# Fitting a nanobody to a tRNA-specific adenosine deaminase

How can one binder satisfy greasy side chains, exposed backbone and acidic groups all at once? This site on the tRNA-specific adenosine deaminase of Pseudomonadota presents all three, mostly along strands and loops. Covering its hydrophobic surface displaces water, so any polar group buried along the way needs a new partner.

Target sequence: MKPEIAPADEYAMRIALDQAQNAWLVGEVPVGAVIMRQGTVIATGYNRPITEHDPTAHAEIVALRHAAQLLGNYRLPECELYVTLEPCAMCAMALMHARFKRVVFGALDPKTGAAGSVVDLFAQRQLNHHTQVIGGVLADACGDMLRRFFAERRALHKTRRAPATPAVFDDAAAPPDEPIPTGDASELTDPENYS

Starting nanobody: QVQLQESGGGTVQPGGSLKLSCSAAPELFSSAKAMGWFRQAPGQEREFVAGITKSGSTLYYADSVKGRFTISRDNAMNAVYLQMNSVKAEDTAVYYCAANRLGLSSLAPGAENYWGQGTQVTVSS

Predicted structure:
């Protein structure tokens, strides 16, 4: 009897978590991704839509673009993608266009997740030719990182409401545009809070 | 009235295997967006074990059971299964089948789920 999740999946998700940390360090919602082929890291990516001024610059898309360039093909059927957060609809469709063998995610995304939370794009047989989707790998660690990131942002927002200065100028900062994941739906961030 | 019924529980030795089944009423099985398994040990809160989407395209596991348990569904039988391998004493609990009409992320202990009656799994040496 073969398990659906192997120790190599946790190893790869640890690498994705390292990438999520890179997003945090530059003020982005901490989502990270890694693409594996036969146990080898092909590409990594972290969330950077604010930094890049690119609404499509999610961790999955960044990693996908790098892997496709490196391998000289936009179809990656022997590759597996690991991402710390359930893919949104944009990423889910891109991953299916790339024909990944497996997509493995950490935490669920109740606000924008497209692998079963809000919608299930991978269930559409005309769109999904062979990609298998598995979630929950290091989900607590993945969700905890996001919870901590948004706790830090709430603390900064509280500072902006201090009586010494109006908070209006702090509201001009470019907000992050990423959902928060967890096994806990209450921690989802509404994307309109970041527009 | 009874929309989910678990079966297959029993006593198993550490390191052994057991397969749980959940039979669902046809209307619930066809309309639920996610189904899954929870468990509750005496004196503890009900905890998530595994979930599967209606299509079977996404499988989701708690960290504590990864690599040991496998969730699956059989649309012809209106059933969801939990294959438990390499069981540990910590797996001793009542196992509950659950169904949710909202989605996989709503399959949570405090959410509005349909619940089965539960089946006891005991891991003893």
């Amino acid at each position: 009897m073969k398990p659906e999740i192997a120790p190599a999946d946790e190893y790869a998700m640890r690498i994705a978590l390292d990438q999520a940390q890179n997003a945090w360090l530059v003020g982005e919602v901490p989502v990270g991704a890694v693409i594996m082929r036969q146990g080898t890291v092909i590409a990594t990516g972290y969330n950077r839509p604010i930094t890049e001024h690119d609404p499509t610059a999610h961790a999955e898309i960044v990693a996908l673009r790098h892997a496709a360039q490196l391998l000289g093909n936009y179809r990656l059927p022997e590759c597996e993608l690991y991402v710390t957060l359930e893919p949104c609809a944009m990423c889910a469709m891109a991953l299916m266009h790339a024909r990944f063998k497996r997509v493995v995610f950490g935490a669920l995304d109740p606000k924008t997740g497209a692998a079963g939370s809000v919608v299930d794009l991978f269930a559409q047989r005309q769109l999904n030719h062979h990609t298998q989707v598995i979630g929950g790998v290091l989900a607590d660690a993945c969700g905890d990182m996001l919870r901590r990131f948004f706790a830090e942002r709430r603390a900064l927002h509280k500072t902006r409401r201090a009586p010494a200065t109006p908070a209006v100028f702090d509201d001009a900062a470019a907000p992050p545009d990423e959902p928060i994941p967890t096994g806990d739906a209450s921690e989802l961030t509404d994307p309109e809070n970041y527009s | 009235q009874v929309q989910l019924q678990e079966s297959g529980g029993g006593t198993v030795q550490p390191g052994g295997s057991l397969k749980l089944s959940c039979s669902a009423a046809p209307e619930l099985f066809s309309s639920a967006k996610a189904m899954g398994w929870f468990r509750q040990a005496p004196g503890q809160e009900r905890e998530f074990v595994a979930g599967i989407t209606k299509s079977g395209s996404t499988l989701y596991y708690a960290d504590s059971v990864k690599g040991r348990f496998t969730i699956s569904r059989d649309n012809a039988m209106n059933a969801v299964y939990l294959q438990m391998n390499s069981v540990k004493a910590e797996d001793t609990a009542v196992y509950y089948c659950a169904a949710n009409r909202l989605g996989l992320s709503s399959l949570a202990p405090g959410a509005e789920n349909y619940w089965g009656q539960g089946t006891q799994v005991t891991v003893s040496s």

Numbering runs sequentially along each chain, without an antibody scheme. Every structure and binding outcome here is a prediction from a modelled interface, not a measurement. Each mutant is built on and compared with the current lead, initially the starting nanobody.

## L59K

What happens with lysine at binder position 59? In CDR2, L59 lies against target E4 and pairs its backbone with target V133 and G135.

The mutant is expected to be a weaker binder and is set aside. Opposite charges look attractive, but no reliable pose emerges to show them meeting.

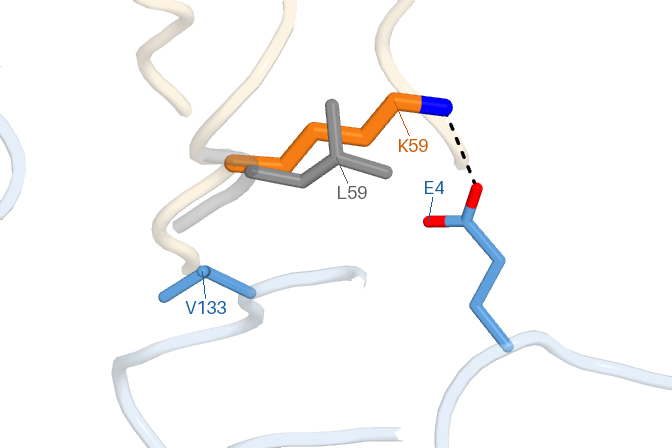
Binder change L59K near target E4 and V133, with the old side chain gray, the new one orange and target residues blue. Dashes in these pictures mark polar contacts in a single prediction; a bond that most other predictions lack is treated as absent in the text.

## L59E and Y60V

What about glutamate there, with valine next door? Binder L59 touches target E4, while Y60 covers target F105, L108, G135 and G136.

The modelled interaction gets much weaker, and the pose is uncertain. Repulsion from E4, loss of the broad aromatic ring, or both could be responsible.

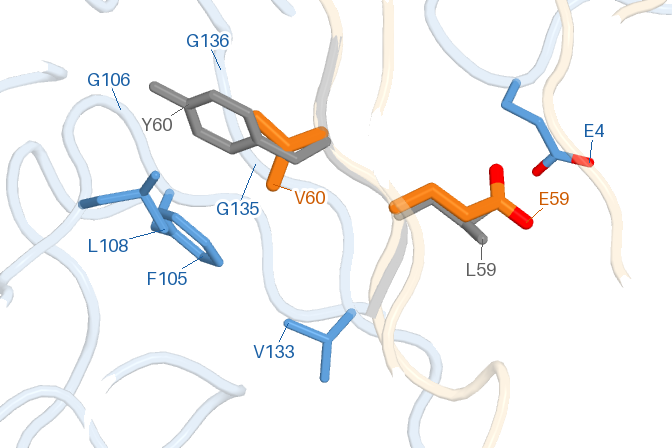
L59E and Y60V, binders superimposed, near target E4, F105, L108 and G135.

## S105W

How does tryptophan fare in CDR3? Binder S105 sits against target L108, P110 and S117, hydrogen-bonding to the last.

It underperforms badly in silico, with no dependable placement. The indole probably overfills a space suited to serine, and it lacks the hydroxyl.

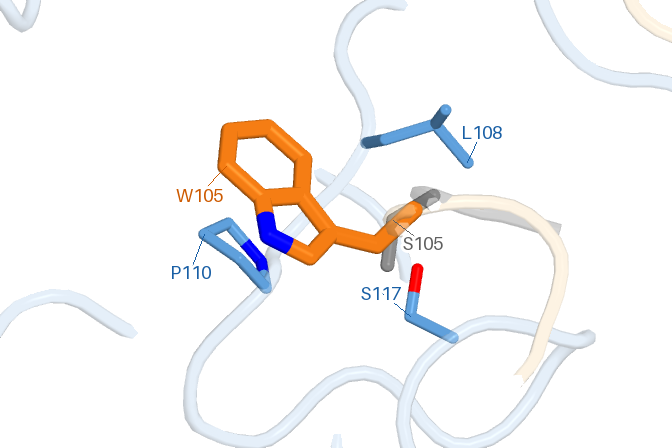
S105W beside target L108, P110 and S117.

## L104F and S105D

What follows from pairing an aromatic ring with an acid? Binder L104 contacts target L108 and G116 and shares backbone hydrogen bonding with G116; S105 bonds to target S117.

This mutant is expected to be a far weaker binder. Its pose is unresolved, and either added bulk or partly buried charge might be to blame.

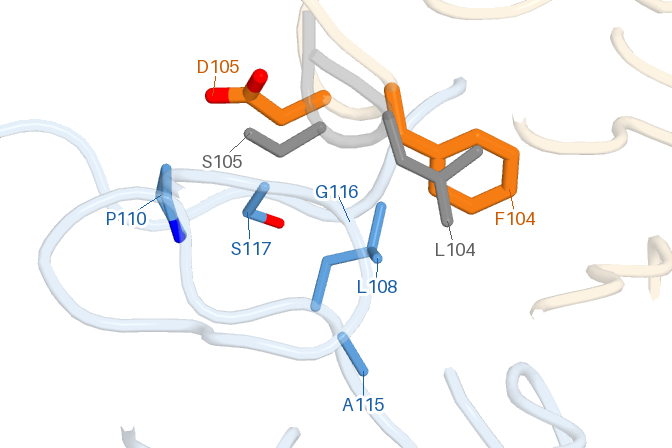
L104F and S105D near target L108, P110, G116 and S117.

## L104Y

How does tyrosine alone compare with binder L104, which rests on target L108 and G116?

The modelled interaction gets much weaker, leaving no trustworthy pose. A rigid ring may fit poorly where the two backbones approach closely.

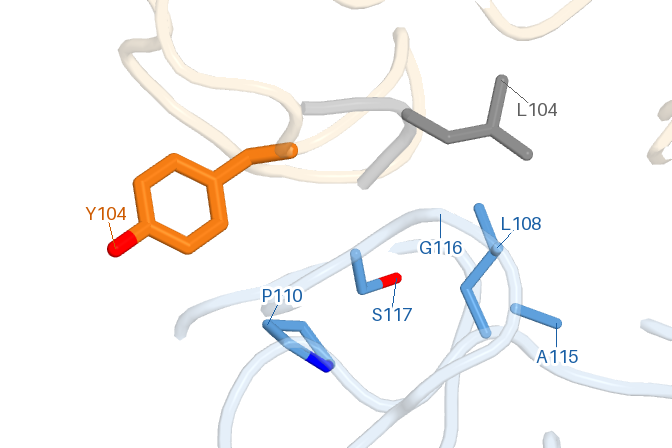
L104Y, binders superimposed, near target L108, A115 and G116.

## T58W and Y60E

What if CDR2 gains one ring and loses another? Binder T58 nestles against target F105, A115 and V133 and hydrogen-bonds to the A115 backbone; Y60 covers target F105 and L108.

The pair underperforms heavily in silico and cannot be placed reliably. Tryptophan could crowd the threonine's niche, while glutamate would put charge against hydrophobic surface.

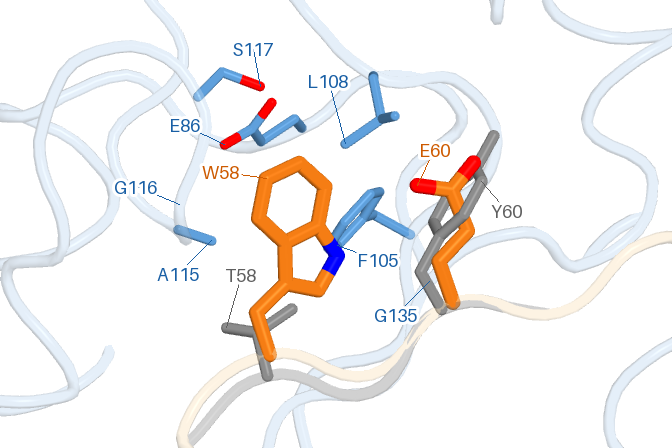
T58W and Y60E, binders superimposed, near target F105, L108 and A115.

## L104T

What does a smaller, polar residue do in place of binder L104, the neighbor of target L108 and G116?

A much weaker binder is expected, with no settled pose. Taken with tyrosine, this suggests that leucine's particular shape and greasiness suit the spot.

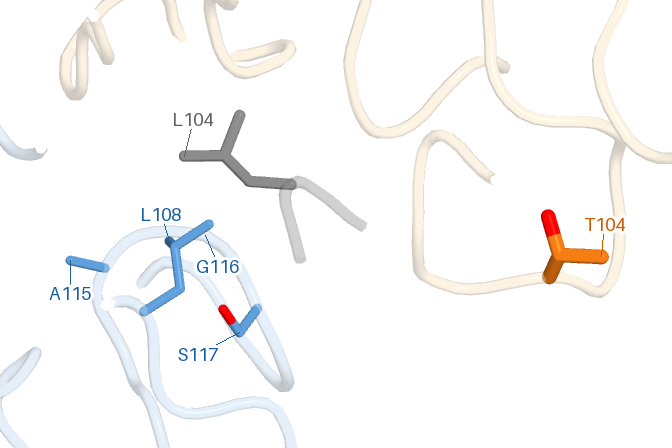
L104T, binders superimposed, near target L108 and G116.

## L59K and L102R

What do two positive charges bring? Binder L59 touches target E4, whereas L102 in CDR3 only grazes target S117.

The mutant outperforms in silico and becomes the current lead. K59 keeps the backbone pairing and forms a salt bridge with E4, which also gains a hydrogen bond from binder Y61 and contact with binder T70. R102 still only brushes S117. Since L59K alone is predicted to be weaker, the benefit appears to require R102, for reasons its contacts do not reveal.

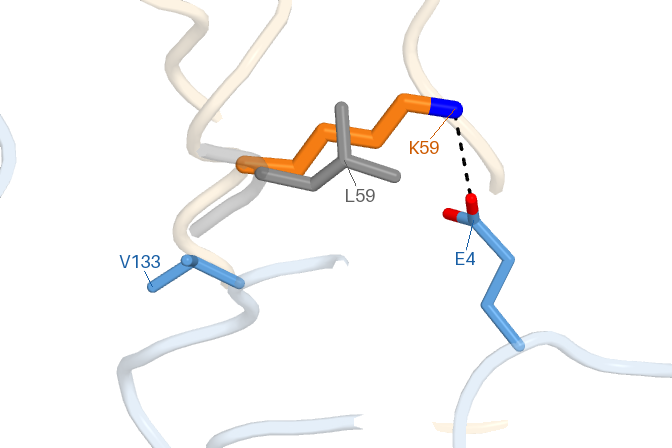
L59K beside target E4 and V133.

## S105D

What does aspartate do on its own? In the current lead, binder S105 lies against target L108, P110 and S117.

The modelled interaction gets far weaker, and no convincing pose remains. Stripping water from a carboxylate beside leucine and proline is probably costly.

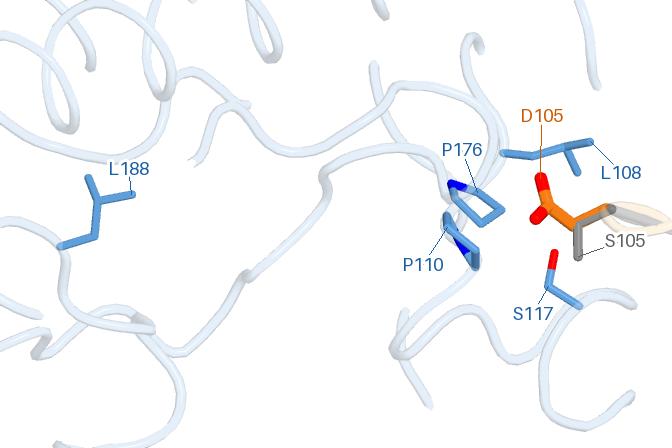
S105D near target L108, P110 and S117.

## L28F and A108V

What about larger hydrophobic residues at binder L28 in CDR1 and binder A108 in CDR3, neither of which steadily touches the target?

The mutant is expected to be a weaker binder. Neither replacement makes a lasting contact, so the interface offers no explanation.

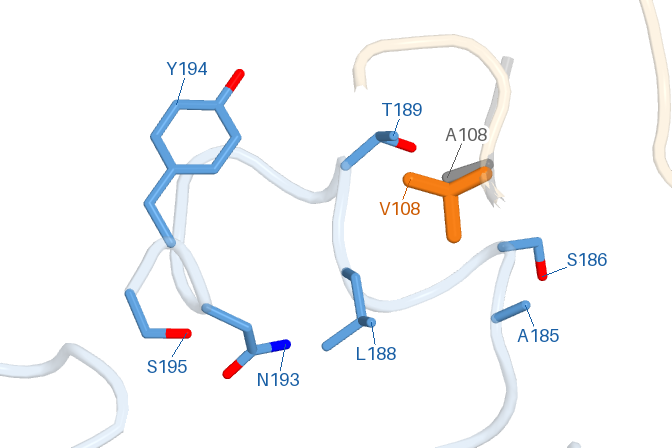
Binder change A108V with target L188, T189 and Y194.

## T58F

How does phenylalanine compare with binder T58, which touches target F105, A115 and V133 and bonds to the A115 backbone?

It underperforms by a wide margin in silico, and its placement is uncertain. The ring cannot supply threonine's hydrogen bond and is probably too large for the niche.

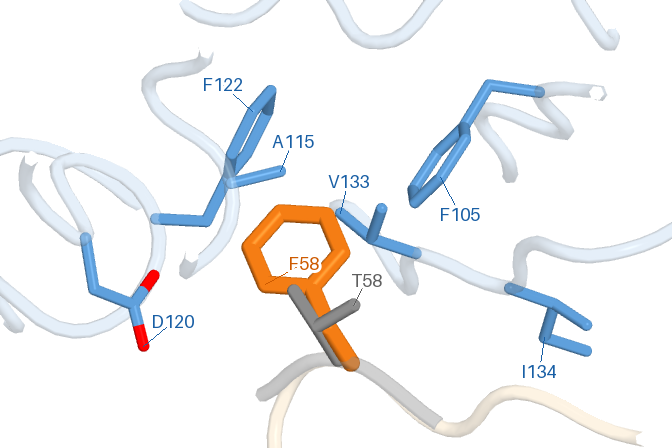
T58F, binders superimposed, near target F105, A115 and V133.

## P109S

What happens when serine replaces binder P109, a CDR3 residue with no consistent target contact?

The modelled interaction gets much stronger, making this the current lead. S109 has no steady contact either, but binder S105 gains a backbone hydrogen bond to target S117. Removing proline's constraint may let the loop settle more comfortably.

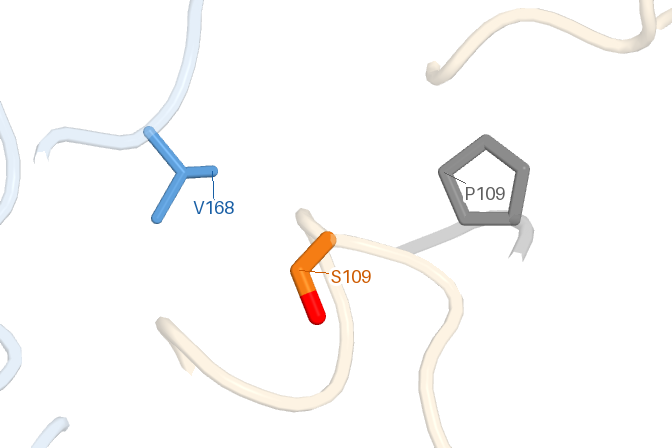
P109S, with the old binder laid onto the new pose, shown with target V168.

## T53K and K59L

What if the CDR2 lysine moves from position 59 to 53? Binder T53 hydrogen-bonds to target D120, and K59 forms the salt bridge with target E4.

A far weaker binder is expected, without a reliable pose. Leucine cannot keep the salt bridge, and lysine may be too long to engage D120 as threonine does. Their separate effects are unknown.

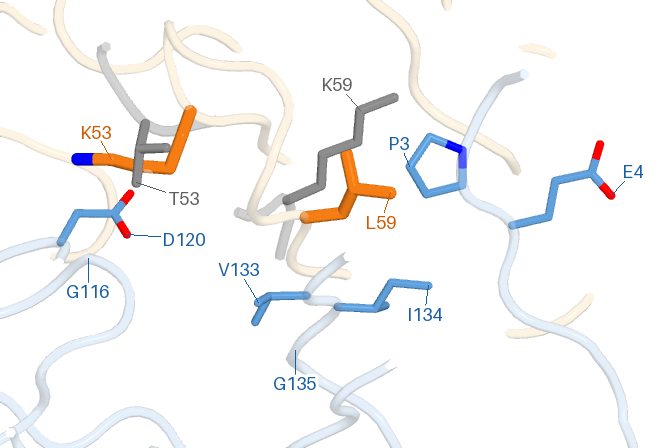
T53K and K59L near target E4, D120 and V133.

## T53S and T58V

What comes of two conservative changes? Binder T53 bonds to target D120, while T58 contacts target F105, A115 and V133 and bonds to the A115 backbone.

The mutant underperforms sharply in silico. S53 keeps the D120 bond, and V58 touches the same three residues but loses the bond to A115. In CDR3, L104 loses contact with target L108, and S105 loses a hydrogen bond to target S117. The missing hydroxyl at 58 is a plausible cause, although T53S could contribute.

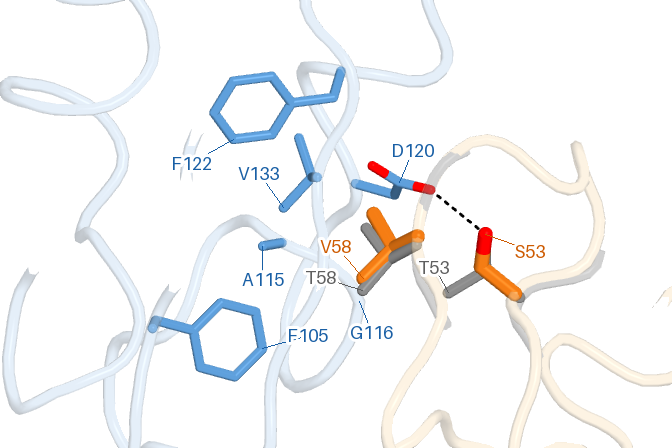
T53S and T58V near target F105, A115, D120 and V133.

## T53N and T58I

What about asparagine and isoleucine at those positions, where binder T53 bonds to target D120 and T58 to the backbone of target A115?

The modelled interaction gets much weaker, with no clear pose. Isoleucine keeps threonine's branching without its hydroxyl, and asparagine may meet D120 at a poorer angle; either could matter.

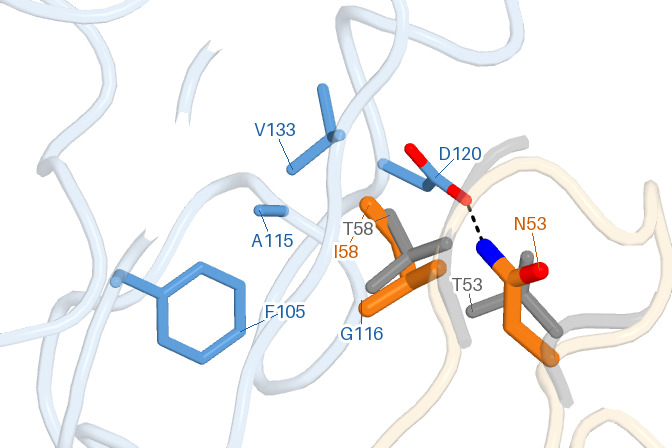
T53N and T58I near target F105, A115 and D120.

## T58L

How does leucine alone fare in place of binder T58, among target F105, A115 and V133?

It is expected to be a much weaker binder and finds no dependable placement. As with phenylalanine, extra hydrophobic bulk seems a poor exchange for a compact fit and a hydrogen bond.

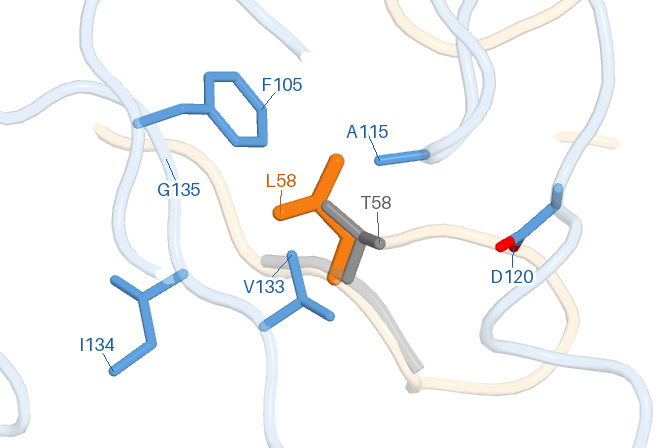
T58L near target F105, A115 and V133.

## S105M

What does flexible methionine do at binder S105, which touches target L108, P110 and S117 and now bonds to S117 through both side chain and backbone?

The modelled interaction gets far weaker. M105 touches the same three residues but loses both hydrogen bonds, a loss that probably outweighs the backbone pairing gained between binder S57 and target V133.

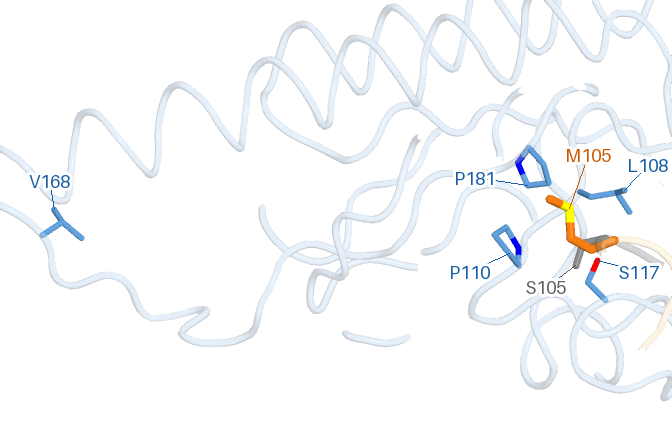
S105M beside target L108, P110 and S117.

## T58S and L104P

What follows from serine in CDR2 and proline in CDR3? Binder T58 fits against target F105, A115 and V133, and L104 pairs its backbone with target G116.

The pair underperforms greatly in silico, leaving the pose in doubt. Serine keeps the hydroxyl but gives up a methyl group, while proline lacks a backbone NH and restricts the loop. Either might spoil the fit.

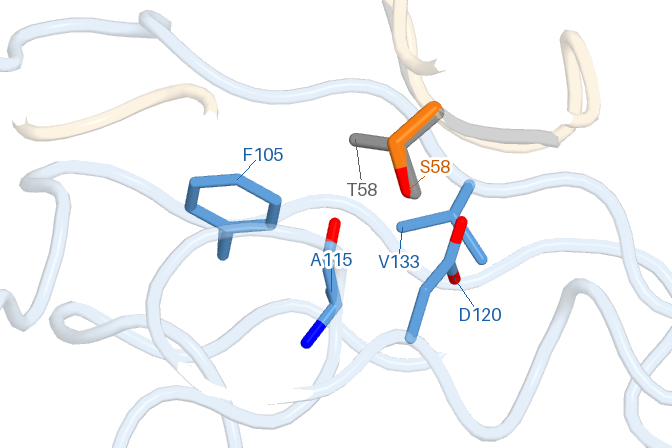
T58S, binders superimposed, near target F105, A115 and V133.

## What this target wants from a binder

The best design carries L59K, L102R and P109S. It is expected to be a far stronger binder than the starting nanobody, and its interface is modelled with confidence.

Final nanobody: QVQLQESGGGTVQPGGSLKLSCSAAPELFSSAKAMGWFRQAPGQEREFVAGITKSGSTKYYADSVKGRFTISRDNAMNAVYLQMNSVKAEDTAVYYCAANRRGLSSLASGAENYWGQGTQVTVSS

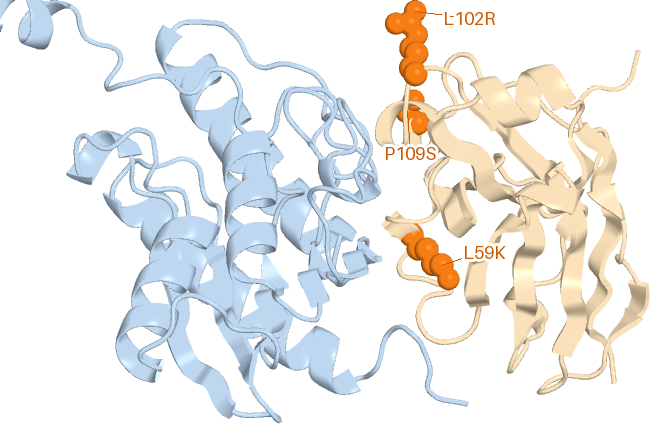
The whole final complex, target pale blue and binder pale orange, with the side chains that differ from the start as orange spheres.

The predictions favor a CDR2 that lies along a target strand, with the backbones of binder K59 and neighboring Y61 pairing with target V133 and G135. Small hydroxyl residues at binder 53, 55 and 57 bond to target D120. Threonine at 58 offers both a compact fit and a bond to target A115, and tyrosine at 60 covers target F105 and L108, though it is never changed alone. Binder K59 and K66 meet target E4 and E10 with salt bridges, with K59 favored in company with R102.

In CDR3, the predictions favor leucine at 104 against target L108 and G116, serine at 105 bonding to target S117, and serine over proline at 109, away from direct contact. They disfavor larger hydrophobic residues at 58, tyrosine or threonine at 104, and bulk or negative charge at 105. Close fit and satisfied hydrogen bonds appear to matter more here than added hydrophobic surface.